Editing a minibinder against NADPH-dependent 7-cyano-7-deazaguanine reductase

Our target is a bacterial NADPH-dependent 7-cyano-7-deazaguanine reductase, with this sequence: MKKELLEVFDNQFPDRDYTIEIVNPEFTSVCPKTGLPDFGTITLRYVPDKVCIELKSLKYYYLEFRNAGIFYENITNTILDHMISALHPRTLTVTTEWKARGGITETVTASYSSADKA

The binder starts out as: GSPFKEKNKKKLRRYVSDPVDRVEFDRLFDVLADALENDLPYAVIERATDNVYDHIDEAQARAAARAAQ

Computed backbone of the complex, before any changes:
């Protein structure tokens, strides 16, 4: 459902590897335990193959999580899977950094390489 | 409110023991819940969330100070 908001456009430079980094510093979802919002920064870092992610669609894709009660680890891996499906990238790393509650912070990193998933 | 919102309000309310502090907790929680329900901007939701947590911390500090007297 949410992944179908993701739109892509053609990579005009498929013959070289280059890295795209996209940072959303205003990501929010809901803690499944407390029902209160969590606040985070999501960084996508990928090397495109045939397509690149369209940023306006990515913004709306992230907004679909704002009322989702889902743990940080599952958010990060869900975004990874959806981005793999949309982009079929050469490499992709999703990093989520979460605002502290009670003095504990968390950062989650999940990665994919097409060479490892052939 | 929604049943999920009321359940979470009751759960957090237990951390605030003083009746006066509970009145303010109820107000702050309802502001946050309304902001979420109406999809208000990120900064508004973040501030409303911080207000709830800060109030709980301050209420607990007040209760601890009273208990130490």
């Amino acid at each position: 459902m949410k992944k179908e908001l993701l739109e892509v456009f053609d990579n005009q430079f498929p013959d070289r590897d280059y890295t795209i980094e996209i940072v959303n510093p205003e990501f929010t979802s809901v803690c499944p335990k407390t029902g209160l919002p969590d606040f985070g920064t999501i960084t996508l870092r990928y090397v495109p193959d045939k397509v690149c992610i369209e940023l306006k669609s990515l913004k709306y894709y992230y907004l679909e999580f704002r009322n989702a009660g889902i743990f940080y680890e599952n958010i990060t891996n869900t975004i990874l899977d959806h981005m793999i499906s949309a982009l079929h990238p050469r490499t992709l790393t999703v990093t989520t950094e979460w605002k502290a509650r009670g003095g504990i912070t968390e950062t989650v990193t999940a990665s994919y390489s097409s060479a490892d998933k052939a | 409110g929604s049943p999920f919102k009321e359940k979470n309000k009751k759960k957090l309310r237990r951390y605030v023991s003083d009746p006066v502090d509970r009145v303010e907790f109820d107000r702050l929680f309802d502001v946050l819940a309304d902001a979420l329900e109406n999809d208000l901007p990120y900064a508004v939701i973040e501030r409303a969330t911080d207000n709830v947590y800060d109030h709980i911390d301050e209420a607990q500090a007040r209760a601890a100070a009273r208990a130490a007297q």

Every structure and every effect on binding here comes from computation, not from measurement.

Our first design makes the binder edits p.Phe4Met/p.Leu40Ile. Phe4, in helix 1, rests against target Gly35, while loop residue Leu40 hydrogen-bonds through its backbone to target Arg66. Predicted binding is weaker, so the starting binder remains the parent sequence. No reliable bound structure emerges to show which edit is responsible.

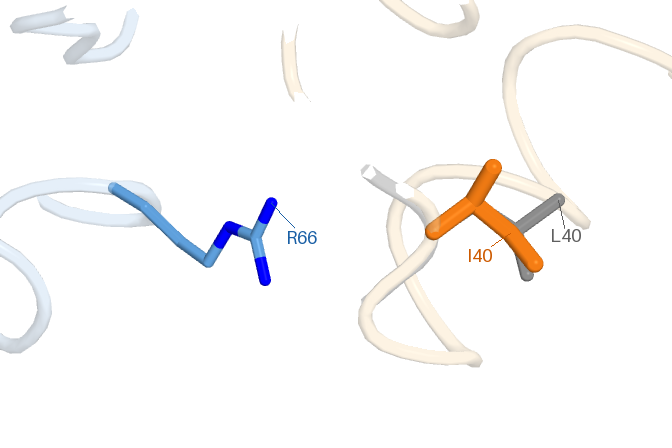
Here is p.Leu40Ile beside target Arg66, with the old side chain gray, the new one orange and the target blue. In every panel, a dashed line is a polar contact in that particular model; a bond that most other predictions lack is treated as absent in the text.

Next comes p.Leu40Trp/p.Tyr42Asn/p.Tyr53Trp. Besides that loop position, it changes two tyrosines in helix 3: Tyr42 lies against target Glu26, Thr28 and Phe39, and Tyr53 against target Leu36 and Arg101. The modelled interaction gets weaker. The binder's placement is uncertain, but asparagine may be too small to cover the surface that Tyr42 does.

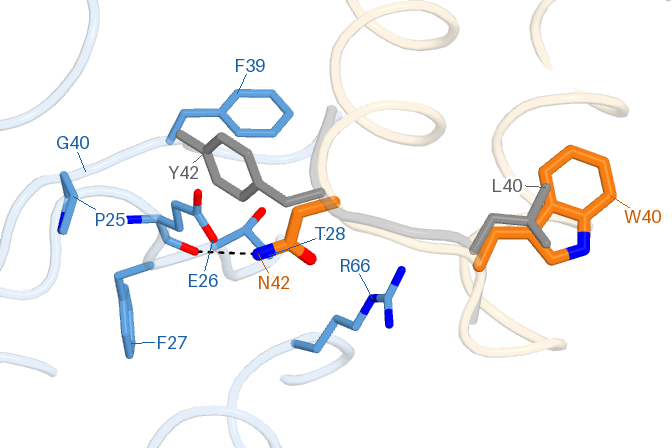
The edits p.Leu40Trp/p.Tyr42Asn appear with target Glu26, Thr28, Phe39 and Arg66.

With p.Asn8Gln/p.Lys11Tyr/p.Tyr42Glu, Tyr42 changes alongside two helix 1 residues. Asn8 touches target Thr34, and Lys11 hydrogen-bonds to the backbone of target Lys33. The result is a large predicted loss, with no dependable pose. Perhaps the new glutamate is repelled by target Glu26, although losing the lysine could matter too.

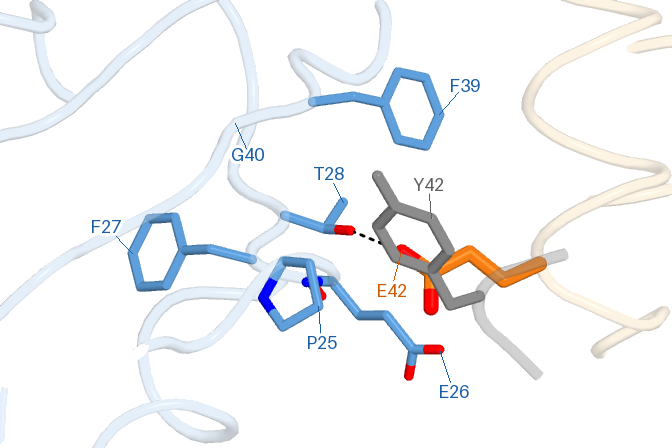
We see p.Tyr42Glu among target Glu26, Thr28 and Phe39.

Now take p.Asn8Leu/p.Tyr42Lys/p.Ile45Glu. It revisits the binder's contacts with target Thr34 and the Glu26 patch, and adds Ile45, which sits in helix 3 against target Pro37 and Phe39. Predicted binding is much weaker. The new contacts are unresolved, but burying a charge against those nonpolar rings would probably be costly.

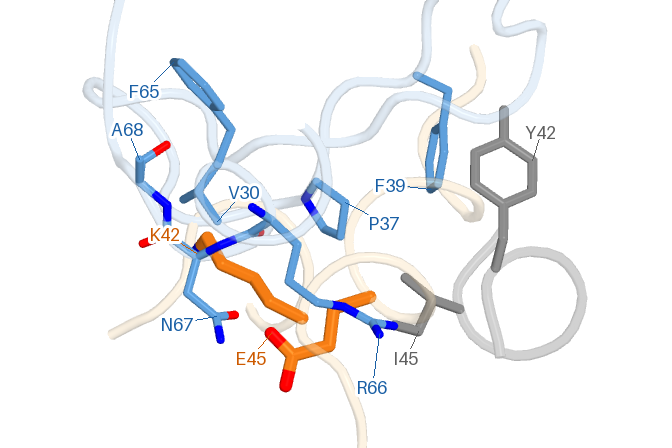
Laid onto the parent's pose, p.Tyr42Lys/p.Ile45Glu is shown near target Pro37, Phe39 and Arg66.

The design p.Asn8Leu/p.Tyr42Trp again puts leucine beside target Thr34, and enlarges the ring facing target Glu26, Thr28 and Phe39. We get a predicted loss, and no trustworthy complex. The loss is smaller than in the previous design, which suggests that this face of helix 3 tolerates hydrophobic side chains better than that pair of charges.

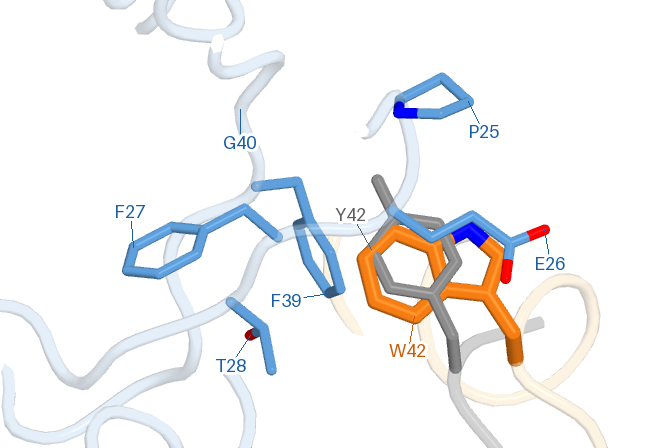
Target Glu26, Thr28 and Phe39 surround p.Tyr42Trp.

In p.Asp39Ala/p.Tyr53Phe, one edit falls on the binder's loop, where the Asp39 backbone bonds to target Arg66. The other removes the hydroxyl from the ring touching target Leu36 and Arg101. The modelled interaction weakens. Either the charge or the hydroxyl might matter, and without a firm pose we cannot tell.

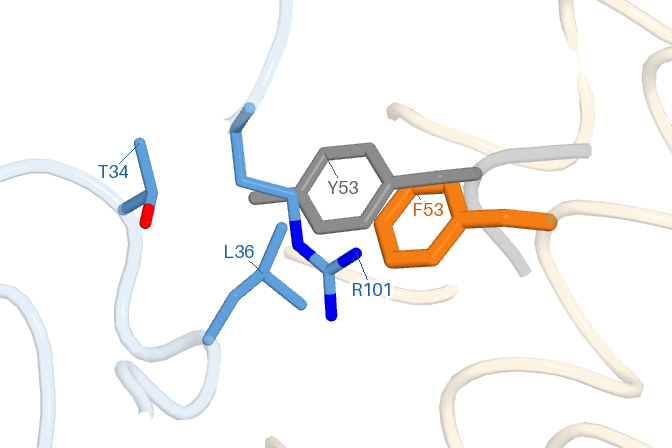
This is p.Tyr53Phe with target Thr34, Leu36 and Arg101.

Two aspartates arrive with p.Leu40Asp/p.Thr49Asp. Binder Leu40 makes its backbone bond to target Arg66, and Thr49, in helix 3, meets target Pro37 and Phe39. Binding is predicted to be weaker. The geometry is uncertain, though a carboxylate at position 49 would likely give up water for a nonpolar surface that offers little in return.

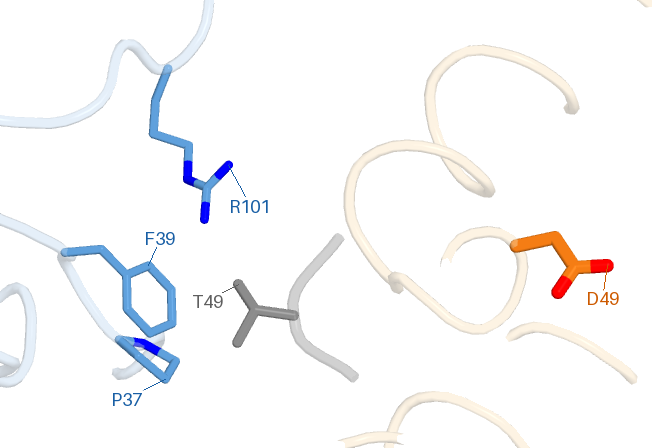
Superposed on the parent's pose, p.Thr49Asp appears with target Pro37, Phe39 and Arg101.

Consider p.Tyr42Pro/p.Tyr53Phe, replacing the tyrosine on the target's Glu26 patch and the one on target Leu36 and Arg101. The predicted loss is large, and the binder has no clear placement. Since p.Tyr53Phe also occurs in a milder loss, suspicion falls on proline, which removes the aromatic ring and constrains the backbone.

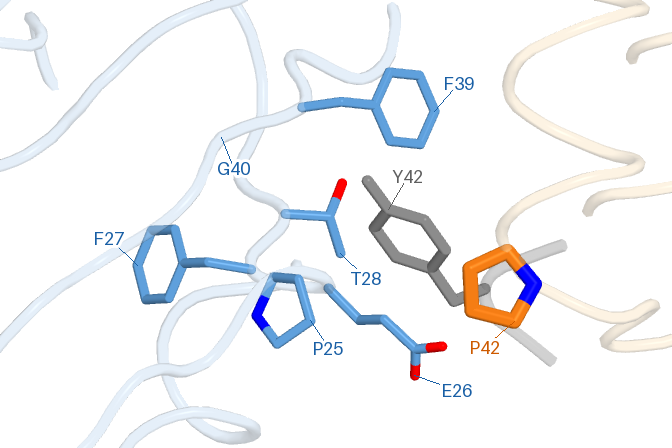
The edit p.Tyr42Pro is drawn beside target Glu26, Thr28 and Phe39.

Then we have p.Phe29Glu/p.Tyr42Phe. Phe29, in binder helix 2, leans on target Leu36, while position 42 keeps its ring for target Glu26, Thr28 and Phe39. Predicted binding comes out weaker, so the parent sequence is still unchanged. No convincing pose results, but glutamate seems a poor partner for a leucine, so we cannot simply blame the missing hydroxyl.

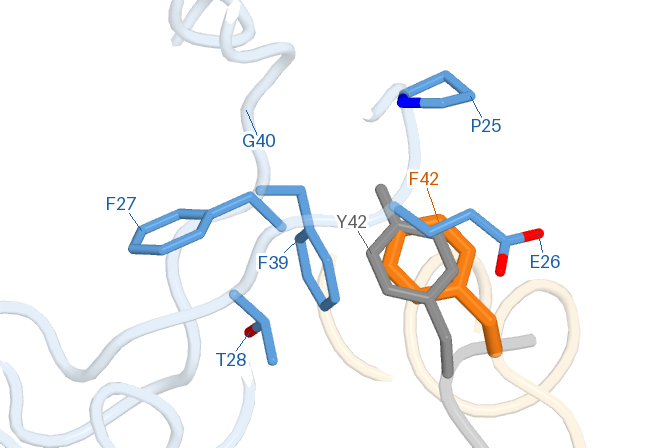
Here p.Tyr42Phe faces target Glu26, Thr28 and Phe39.

Both edits in p.Lys5Trp/p.Leu12Ser lie in helix 1. Lys5 has no consistent contact with the target, and Leu12 touches target Leu36. The modelled interaction gets much stronger, and this becomes the parent sequence. Trp5 now lies against target Val30 and Asn67. Ser12 still touches target Leu36, and hydrogen-bonds to the backbone of target Thr34 through both its own backbone and its side chain.

The neighbours shift too. Binder Phe4 gains target Asn67 and Ala68, and Lys11 moves its hydrogen bond from target Lys33 to the Pro32 backbone. Binder Asn8 lets go of target Thr34, and binder Leu36 loosens from target Pro37. Plausibly the indole adds buried surface while the small serine lets the helix approach the target loop, but neither edit is tested alone.

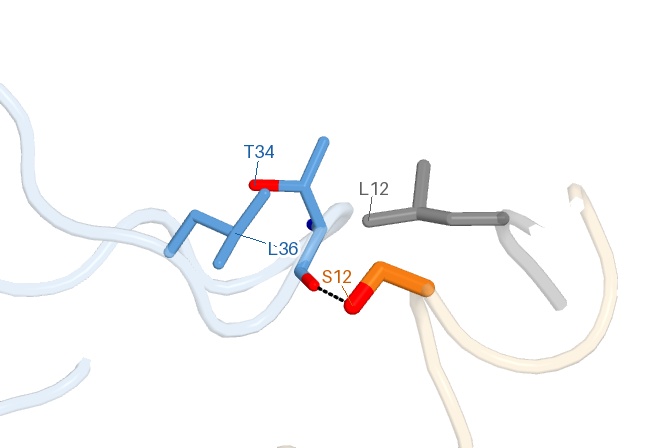
We see p.Leu12Ser with target Thr34 and Leu36.

On this new parent comes p.Lys11Val/p.Ser12Met/p.Leu36Phe. Lys11 and Ser12 bond to the backbones of target Pro32 and Thr34, while binder Leu36, in helix 2, only grazes target Pro37, Arg66 and Asn67. Predicted binding is far weaker. There is no reliable structure, but valine and methionine cannot supply those side-chain hydrogen bonds, which is a likely cost.

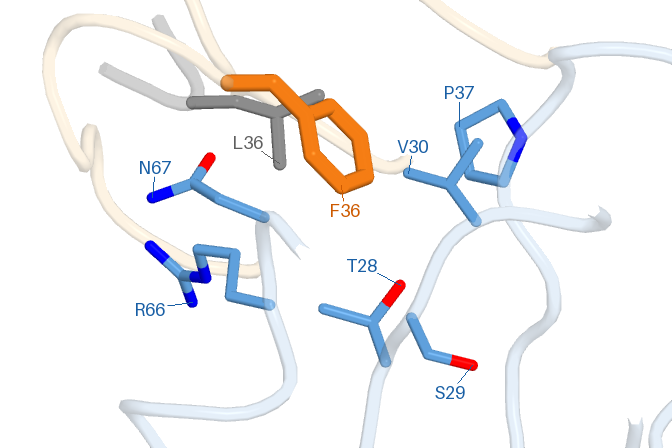
The binder edit p.Leu36Phe is shown with target Thr28, Pro37, Arg66 and Asn67.

The design p.Phe29Trp/p.Glu46Asp enlarges the ring on target Leu36 and shortens a helix 3 acid that touches target Phe39. It gives a predicted loss. Both residues keep those partners, and Asp46 adds salt bridges to target Lys99 and Arg101. Other contacts appear as well, including a bridge from binder Asp39 to target Arg66, while Phe4 loses target Ala68 and Ser12 loses target Leu36. These contacts do not readily explain the result.

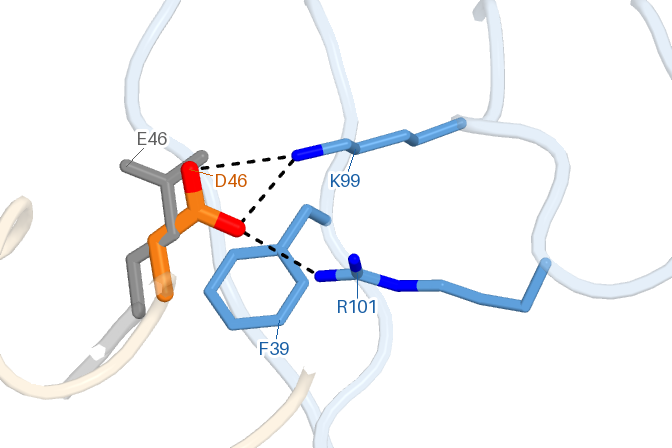
Target Phe39, Lys99 and Arg101 are drawn around p.Glu46Asp.

Now look at p.Phe4Glu/p.Glu37Asp/p.Thr49Asn. Phe4 covers target Val30, Asn67 and Ala68, Glu37 in helix 2 brushes target Asn67, and Thr49 meets target Pro37 and Phe39. The modelled interaction becomes much weaker. Asp37 and Asn49 keep their predecessors' partners, and binder Glu46 gains a salt bridge to target Lys99, but Glu4 makes no lasting contact. Losing the phenylalanine's packing is therefore the likeliest cause.

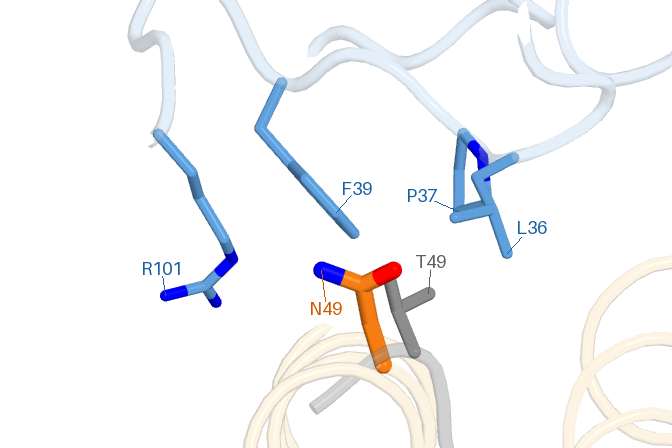
This is p.Thr49Asn beside target Pro37 and Phe39.

In p.Asn8Gly/p.Leu40Tyr/p.Asp50Trp, the old residues do three jobs. Asn8 touches target Gly35, the Leu40 backbone bonds to target Arg66, and Asp50 in helix 3 pairs with target Arg101. A large predicted loss follows, with the pose unresolved. Glycine may destabilize helix 1, and tryptophan cannot replace a salt bridge.

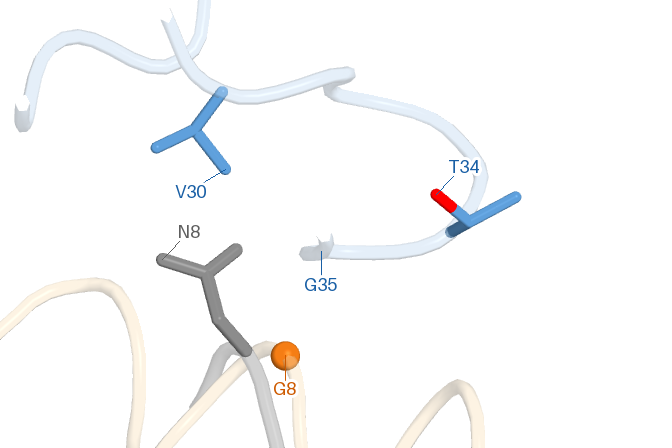
The edit p.Asn8Gly appears with target Val30, Thr34 and Gly35.

With p.Asn8Glu/p.Ser12Tyr/p.Val52Arg, we change Asn8 on target Gly35, Ser12 on target Thr34 and Leu36, and helix 3's Val52, also on target Leu36. Binding is predicted to be much weaker. No credible complex emerges, but tyrosine may crowd the target loop, and both new charges may suit their uncharged neighbours poorly.

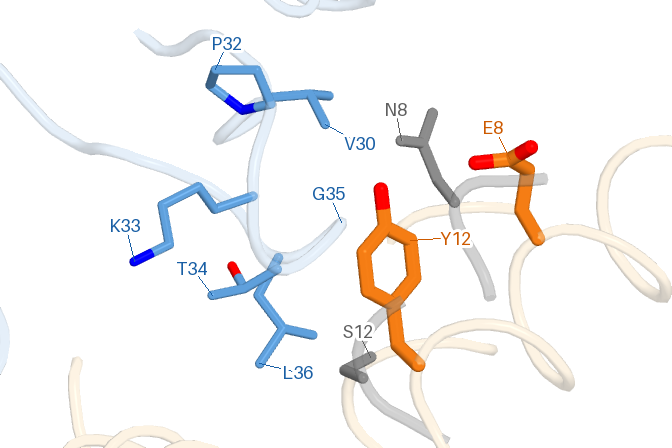
Here p.Asn8Glu/p.Ser12Tyr lies along target Thr34, Gly35 and Leu36.

Next is p.Ser2Asn/p.Leu36Phe/p.Ile45Met. Ser2, in the binder's opening loop, has no regular partner, binder Leu36 skims target Pro37, Arg66 and Asn67, and Ile45 touches target Phe39. There is a predicted gain, and all three edits are kept. Phe36 settles against target Thr28, Pro37 and Phe39, Met45 reaches target Phe39 and Arg66, and Asn2 still has no steady contact.

Elsewhere, binder Trp5 trades target Asn67 for Pro37, Tyr15 meets target Thr34, and Tyr42 bonds to the backbone of target Phe27, while Lys11 stops packing against target Lys33 and Thr34. Fuller coverage around target Pro37 and Phe39 probably explains the gain, though no edit is isolated. It also suggests that the earlier loss involving p.Leu36Phe owes more to the accompanying helix 1 edits.

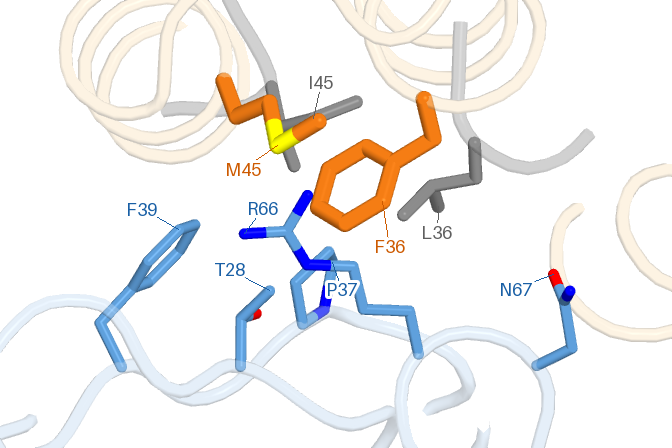
The edits p.Leu36Phe/p.Ile45Met are shown with target Thr28, Pro37, Phe39 and Arg66.

That design is the best overall. It carries p.Ser2Asn/p.Lys5Trp/p.Leu12Ser/p.Leu36Phe/p.Ile45Met, and its predicted binding is far stronger than at the start. Its sequence is: GNPFWEKNKKKSRRYVSDPVDRVEFDRLFDVLADAFENDLPYAVMERATDNVYDHIDEAQARAAARAAQ

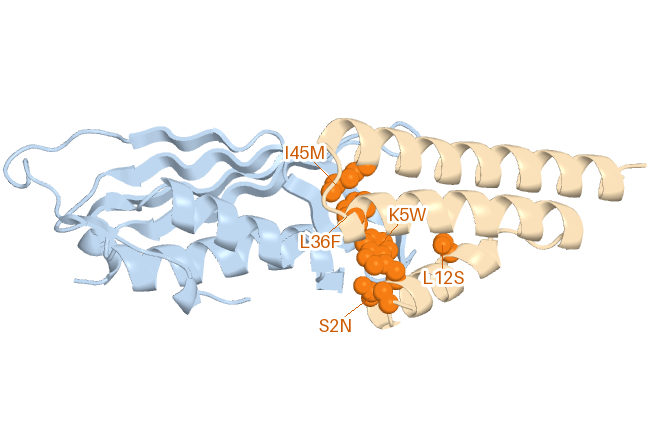
The whole complex has the target in pale blue and the binder in pale orange, with side chains that differ from the start as orange spheres.

So what does this target want? In binder helix 1, the predictions favor aromatic rings at positions 4 and 5 over target Val30, with Lys11 and a small, polar Ser12 bonding to the backbone of the target loop. In the middle, they favor uncharged packing: binder Phe29, Val52 and Tyr53 on target Leu36, and binder Leu32, Phe36, Met45 and Thr49 over the patch formed by target Pro37 and Phe39. Binder Tyr42 offers both a ring and a hydrogen bond at target Phe27, while acids at positions 46 and 50 meet the positive charges of target Lys99 and Arg101.

The predictions disfavor designs that put charges on those packing positions, place a bulky residue at position 12, bring glycine or proline into the contact helices, or replace Tyr42. Because every design changes several residues together, these are patterns across designs, and each single edit's share remains an inference.